Scientist: The target is Skp, a periplasmic chaperone for beta-barrel proteins, from Maricaulaceae: MRLRALFAGIVVALGAMGAAQAQSILMIDEERILTESQVGQHIAGQLETIGREIQTELEAAAGPLSEENEALQAETSALSQEAIQERPDLMQRIQQLQANAQQLERLRRVRQQELVQTERQALQPVLQTLQTVLQELVDERSATVLLDRSQVVYGADSIDVTDTVIERLNQRIQTTPVTRVRAPEGESGQ

The starting minibinder is: ESIFVRKYLKKQLEKMIKKAEKEIRKKVKNPEVAEKVIKKVKKRLEKSFDEDGAGLAPPPDLLSYNDNGNSNFFFLPPDGDDD

Predicted structure:
């Protein structure tokens, strides 16, 4: 491949012409756009409210388990494992507590998924609007490539349009519906 | 993947750890034992957060503490071979 030396020369020359073409590359920081935009801050606030509601539900469900755990600890603190196993009444309560704790853990996982799905649904109109803003910027700047900051080792500030995107996003969408997604089975907390 | 939910749950984990530290220091008279229990609870809560992708960790009051610094957890099923 003696042509590789010619390709190296051509790439350097195309690199110099690409420096003129590099003015057509844009970069964004999508995480900044979502977290610093007005609509992103709105979603964050609503998710905190829903998260606090979920936490209250889980704490209420955990209360009886905590009380029974404390009672069993008090009743068994002076007993050996062997003595406990010889008490069928204690063994039944321990087994029931373990079953209830497993159920609480399942409920906790379901509530976490509800919160994740709530964010996903709330972001759908934001991402659609963002796609429109990005397409408009790409067209206006005659850009050939749009990159996310996470995919770039280094990008000069001159190609970074993140602040412009945030400004335009703020002009188009300030809030979105944030409605808590409920488990599809209709029996949350089984 | 979930930017807002992950940040929210991380904040809740940090609040829960601080609350657990307070409660353990109140309930465990021996400071050396209290610090050992706190370290164990903190490590467990942080491990659960990393493994479950920000699960809501169990409240610390489900942990049973004694003056020896051991925690008894009746709600954890044994890794039984059998039954």
């Amino acid at each position: 491949m003696r042509l590789r030396a010619l390709f190296a020369g051509i790439v350097v020359a195309l690199g110099a012409m690409g420096a003129a073409q590099a003015q057509s590359i844009l970069m964004i920081d999508e995480e900044r756009i979502l977290t610093e935009s007005q609509v992103g801050q709105h979603i964050a606030g609503q998710l905190e409210t829903i998260g606090r509601e979920i936490q209250t539900e889980l704490e209420a469900a955990a209360g009886p388990l905590s009380e029974e755990n404390e009672a069993l600890q008090a009743e068994t603190s002076a007993l050996s494992q062997e003595a406990i196993q010889e008490r069928p009444d204690l063994m039944q309560r321990i087994q029931q507590l373990q079953a209830n704790a497993q159920q609480l853990e399942r409920l906790r996982r379901v509530r976490q998924q509800e919160l994740v799905q709530t964010e996903r649904q709330a972001l759908q109109p934001v991402l659609q609007t963002l796609q429109t803003v990005l397409q408009e910027l790409v067209d206006e700047r005659s850009a050939t490539v749009l990159l996310d900051r996470s995919q770039v080792v280094y990008g000069a500030d001159s190609i970074d349009v993140t602040d412009t995107v945030i400004e335009r996003l703020n002009q188009r969408i300030q809030t979105t519906p944030v409605t808590r997604v409920r488990a599809p089975e209709g029996e949350s907390g089984q | 993947e979930s930017i807002f939910v992950r940040k929210y749950l991380k904040k809740q984990l940090e609040k829960m750890i601080k609350k657990a530290e307070k409660e353990i220091r109140k309930k465990v008279k021996n400071p050396e034992v209290a610090e050992k229990v706190i370290k164990k609870v903190k490590k467990r809560l942080e491990k659960s957060f990393d493994e479950d992708g920000a699960g809501l960790a169990p409240p610390p009051d489900l942990l049973s503490y004694n003056d020896n610094g051991n925690s008894n957890f009746f709600f954890l099923p044994p890794d039984g071979d059998d039954d």

Colleague: All structures and outcomes here are computed predictions, judged at the interface, not measurements.

Scientist: Is predicted binding worse or better with P to K at position 58 of the binder?

Colleague: Neither; it's about the same, so the starting design remains the parent. The loop proline only grazes target R108, and lysine only grazes target E105, suggesting little is at stake here.

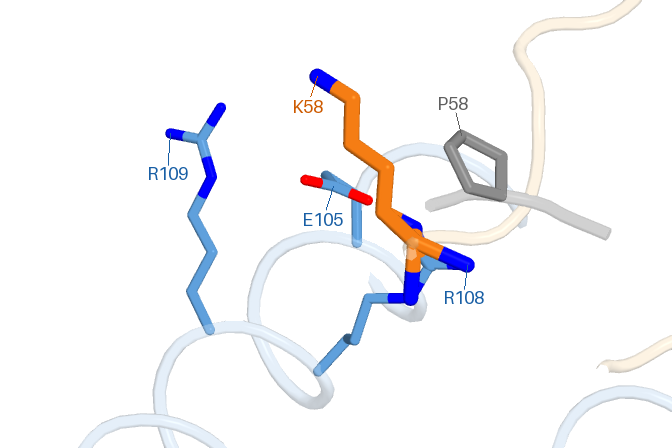
P to K at position 58 near target E105, R108 and R109, with the old side chain gray, the new orange and target residues blue. These views use one predicted model apiece and draw its polar contacts as dashes; the text follows the consensus of the predictions, so the two can differ.

Scientist: How does affinity change with E to V at position 1, G to N at position 55 and L to Y at position 76?

Colleague: It's predicted to fall. All three loop positions lose touch with the target, including binder 76's backbone hydrogen bond to target Q98. The pose shifts too, and no single edit can be blamed.

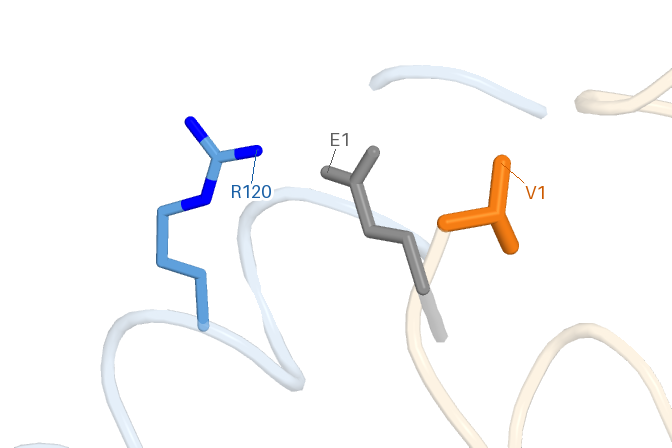
E to V at position 1, with target R120.

Scientist: Is V to K at position 5 likely to hurt the interaction?

Colleague: Yes, the predicted loss is large. This valine in the binder's first helix rests against target L115, V116 and E119. Lysine yields no reliable pose, perhaps because a long, charged side chain cannot fit that partly nonpolar patch.

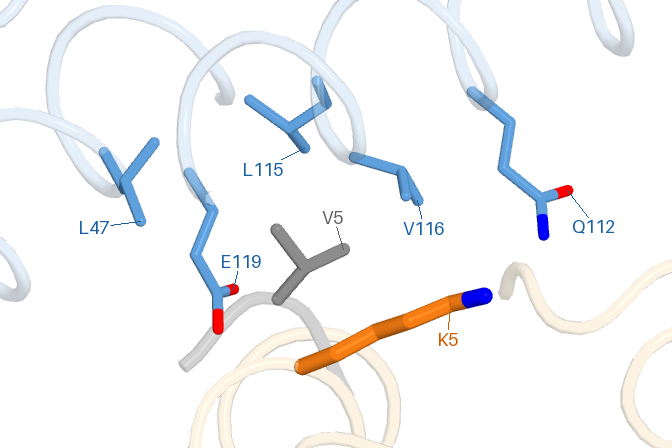
V to K at position 5, overlaid on the parent's pose beside target L115, V116 and E119.

Scientist: What's the likely effect of S to T at position 2, L to E at position 9 and F to R at position 74?

Colleague: No real predicted change, so the parent stays. Threonine settles against target V116, and glutamate hydrogen-bonds to target Q112, where leucine packed. Arginine gives up phenylalanine's packing with target L72, I94 and L97. Gains and losses may cancel.

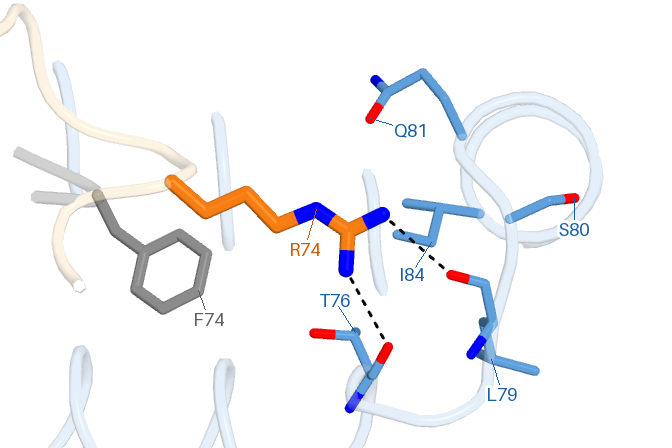
F to R at position 74, with target T76, L79 and I84.

Scientist: Is binding worse or better with Y to F at position 8?

Colleague: Better, by prediction, and this candidate becomes the parent. Tyrosine hydrogen-bonds to the backbone of target G51 and R52. Phenylalanine loses those bonds but keeps the packing against target E48 and G51 and extends it to R52 and L115. The pose shifts, bringing binder Q12 and G55 into hydrogen bonds with target Q55. The ring may seat better without its hydroxyl.

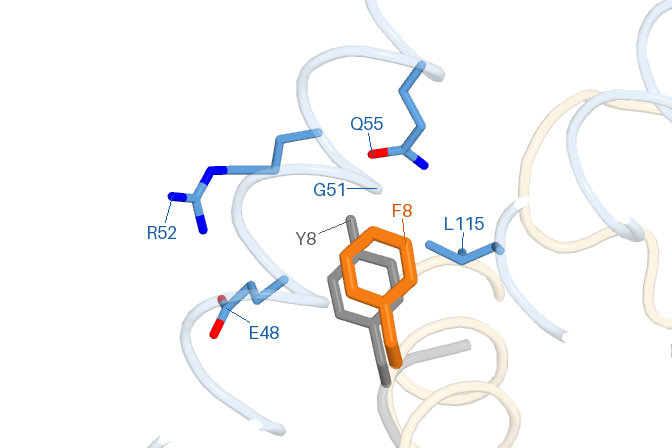
Y to F at position 8, with target E48, G51, R52 and L115.

Scientist: How does I to L at position 3 change affinity?

Colleague: It's expected to stay about level, so isoleucine remains. Leucine keeps the backbone hydrogen bond to target E119 and adds packing against target E31, L34 and T35. The contacts don't explain why that brings no gain.

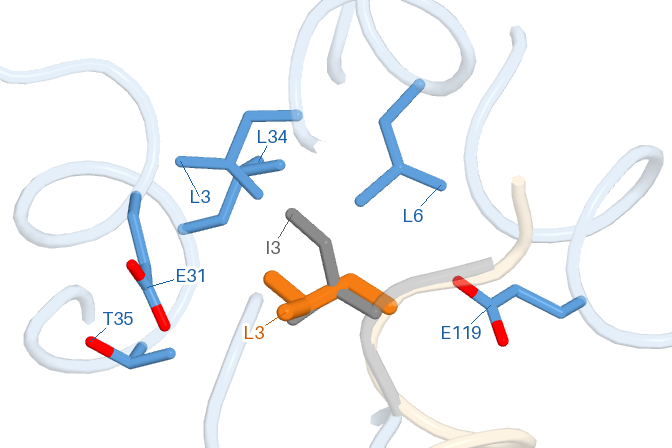
I to L at position 3, with target E31, L34, T35 and E119.

Scientist: Would F to N at position 8, L to Y at position 63 and F to Y at position 73 hurt?

Colleague: Yes, predicted binding drops sharply. Asparagine merely brushes target E48, where the ring packed broadly. Binder 63 loses target L65 and A101, while binder 73 gains only glancing contacts. Lost nonpolar packing is a plausible cause, though the edits aren't separated.

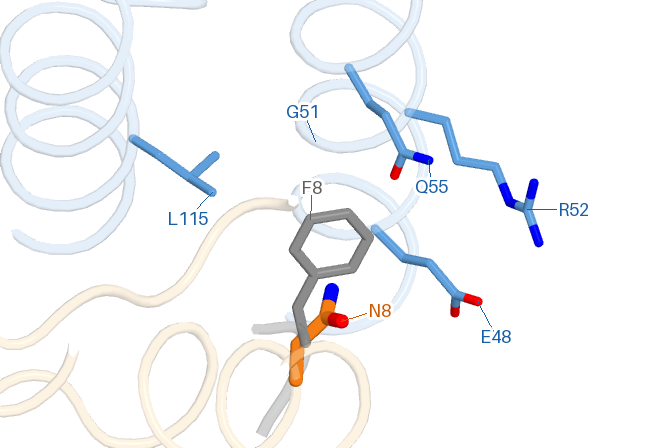
F to N at position 8, with target E48, G51, R52 and L115.

Scientist: What should I expect from L to Y at position 9?

Colleague: A loss in modelled binding. Tyrosine keeps leucine's contact with target Q112 and reaches L115, but the pose moves, and binder D52 and G55 lose backbone hydrogen bonds to target Q112 and Q55. The larger ring may displace its neighbors.

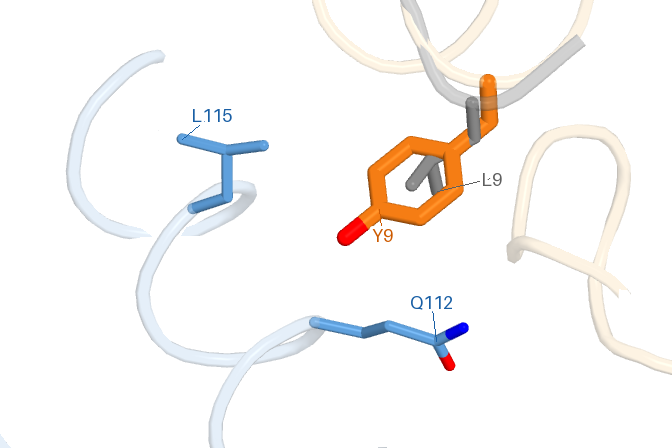
L to Y at position 9, with target Q112 and L115.

Scientist: Is binding worse or better with V to W at position 5?

Colleague: Far worse, in the prediction. Valine's fit against target L115, V116 and E119 gives way to no dependable pose. Since nonpolar tryptophan fails as lysine does, limited room is the likelier explanation than charge alone.

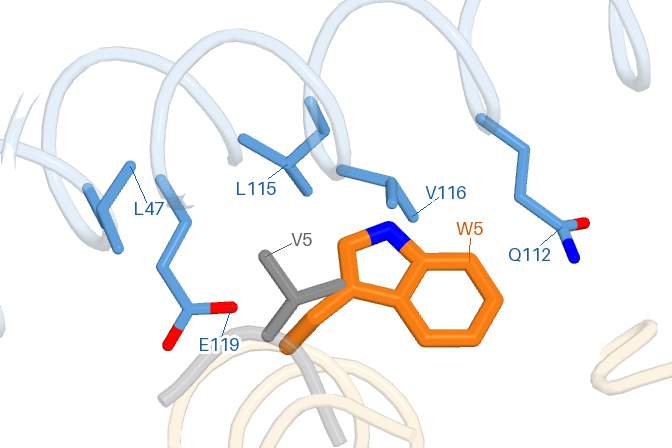
V to W at position 5, with target L115, V116 and E119.

Scientist: How does affinity respond to F to Y at position 4, V to W at position 5 and A to E at position 54?

Colleague: It's predicted to fall steeply, again without a trustworthy pose. In the parent, binder F4 nestles among target L34, I43, A44 and L47, while binder A54 hardly meets the target. Tryptophan alone is already this disruptive, so the other edits can't be judged.

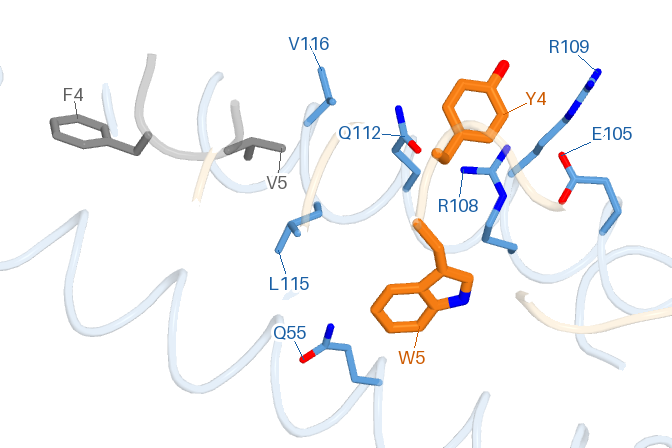
F to Y at position 4 and V to W at position 5, overlaid on the parent's pose with target Q112, L115 and V116.

Scientist: Could you tell me whether L to V at position 56 is likely to hurt?

Colleague: Yes, it's predicted to weaken binding. The loop leucine lies against target I54 and Q112, whereas valine meets target L58 instead. The pose shifts, and binder Q12 and D52 lose hydrogen bonds to the target. Leucine's extra reach may hold the loop in place.

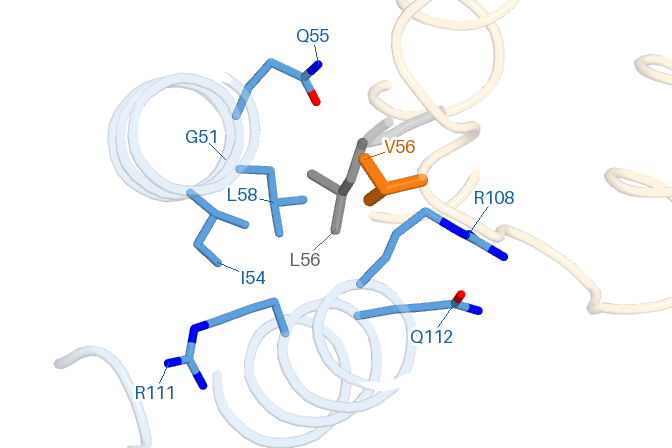
L to V at position 56, with target I54, L58 and Q112.

Scientist: What's the likely effect of M to N at position 16, S to R at position 48 and D to E at position 67?

Colleague: A predicted gain, making this candidate the parent. Binder 16 and 48 previously had no steady contact. Now asparagine hydrogen-bonds to target Q55, and arginine, on the second helix, forms a salt bridge with target E105, despite the target's positive R108 nearby. Binder E67 makes no lasting contact. In the shifted pose, binder K19 also pairs with target E59. These polar links may explain the gain, but the credit belongs to the set.

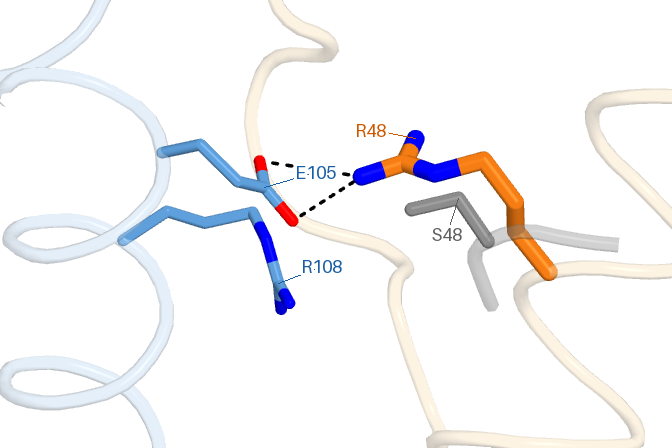
S to R at position 48, with target E105 and R108.

Scientist: Is binding worse or better with S to Q at position 64, F to I at position 73 and P to F at position 77?

Colleague: Worse, as modelled. Binder 64 loses its hydrogen bond to target N69, and binder 73 its packing against target N69, L97 and A101. Binder 77 has no steady contact either way. Either loss could loosen this loop.

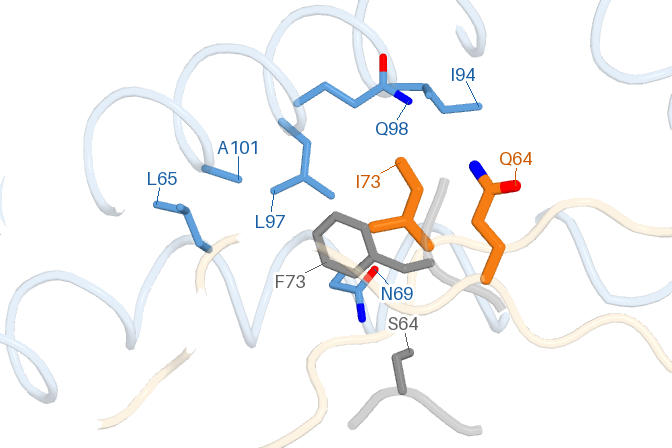
F to I at position 73 and S to Q at position 64, with target N69, L97 and A101.

Scientist: How do A to G at position 54, A to L at position 57 and N to K at position 72 change affinity?

Colleague: They're expected to lower it. Glycine skims the target as alanine did. Leucine packs more widely but loses the backbone hydrogen bond to target Q55, and lysine loses the one to target N69. Binder N16 and K19 also lose their polar partners, which may outweigh the added packing.

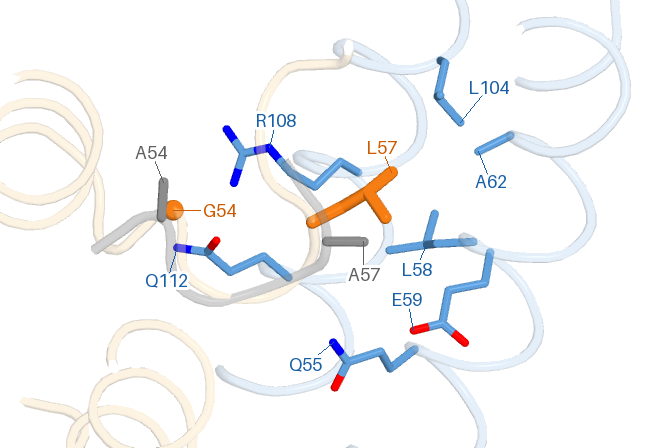
A to L at position 57 and A to G at position 54, with target Q55, L58 and R108.

Scientist: On this parent, is I to L at position 3 likely to hurt?

Colleague: No, predicted binding stays about the same, and the parent is kept. Leucine again adds contact with target E31, L34 and T35, while binder N16 loses its hydrogen bond to target Q55.

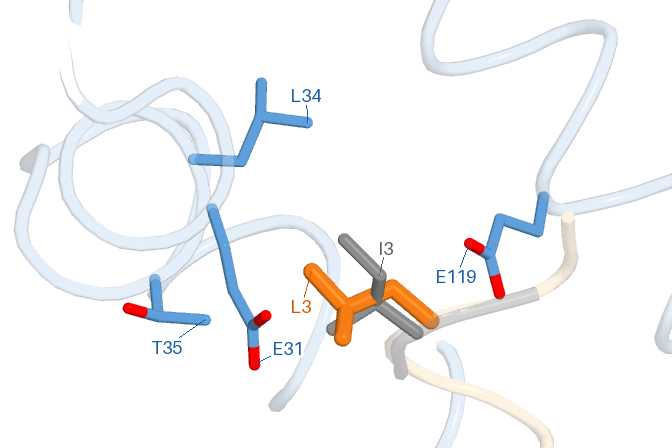
I to L at position 3, with target E31, L34, T35 and E119.

Scientist: What's the likely effect of F to W at position 8, S to F at position 64 and F to Y at position 75?

Colleague: A loss in predicted binding. Tryptophan touches the same residues as phenylalanine. Binder 64 trades its hydrogen bond to target N69 for packing, and tyrosine gains target A101, L104 and E105. But the pose shifts, separating binder N16, K19 and L56 from target Q55, E59 and I54, respectively. The combined bulk may cost more elsewhere than it gains locally.

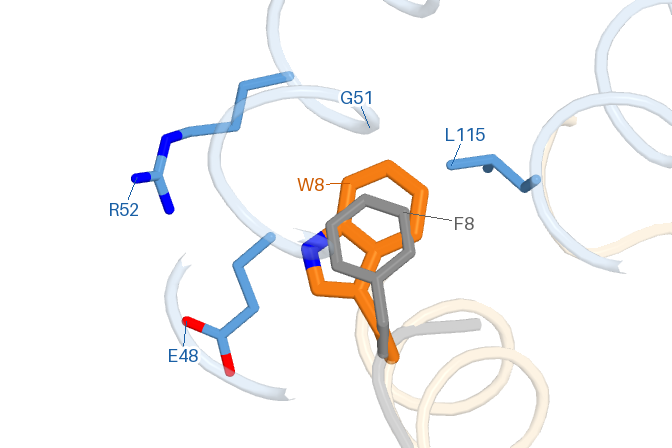
F to W at position 8, with target E48, G51, R52 and L115.

Scientist: Which candidate ranks best overall?

Colleague: The one carrying Y to F at position 8, M to N at position 16, S to R at position 48 and D to E at position 67. Its interface is confidently modelled, and its predicted binding is far better than the starting design's: ESIFVRKFLKKQLEKNIKKAEKEIRKKVKNPEVAEKVIKKVKKRLEKRFDEDGAGLAPPPDLLSYNENGNSNFFFLPPDGDDD

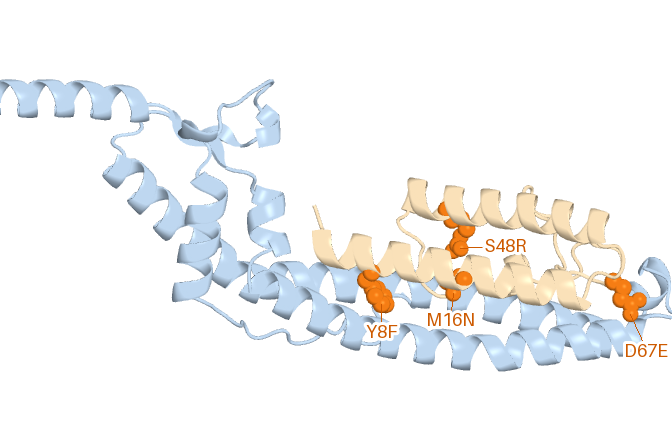
The final complex, with the target pale blue, the binder pale orange and the changed side chains as orange spheres.

Scientist: So what does this target want from a binder?

Colleague: The predictions favor a closely fitted nonpolar face on the first helix. That means a small side chain like valine at binder 5 against target L115 and V116, phenylalanine over tyrosine at 8, and leucine over tyrosine at 9. Binder F4 packs broadly around target L34, I43 and L47, though no candidate isolates its contribution. In the loop, they favor leucine over valine at 56 and, less certainly, keeping binder S64 and F73.

Around that core, they favor polar partners as a group: binder N16 for target Q55, binder K19 for target E59 and binder R48 for target E105. They argue against long or bulky side chains at binder 5, and against extra bulk that gains local contacts at the expense of existing hydrogen bonds and salt bridges.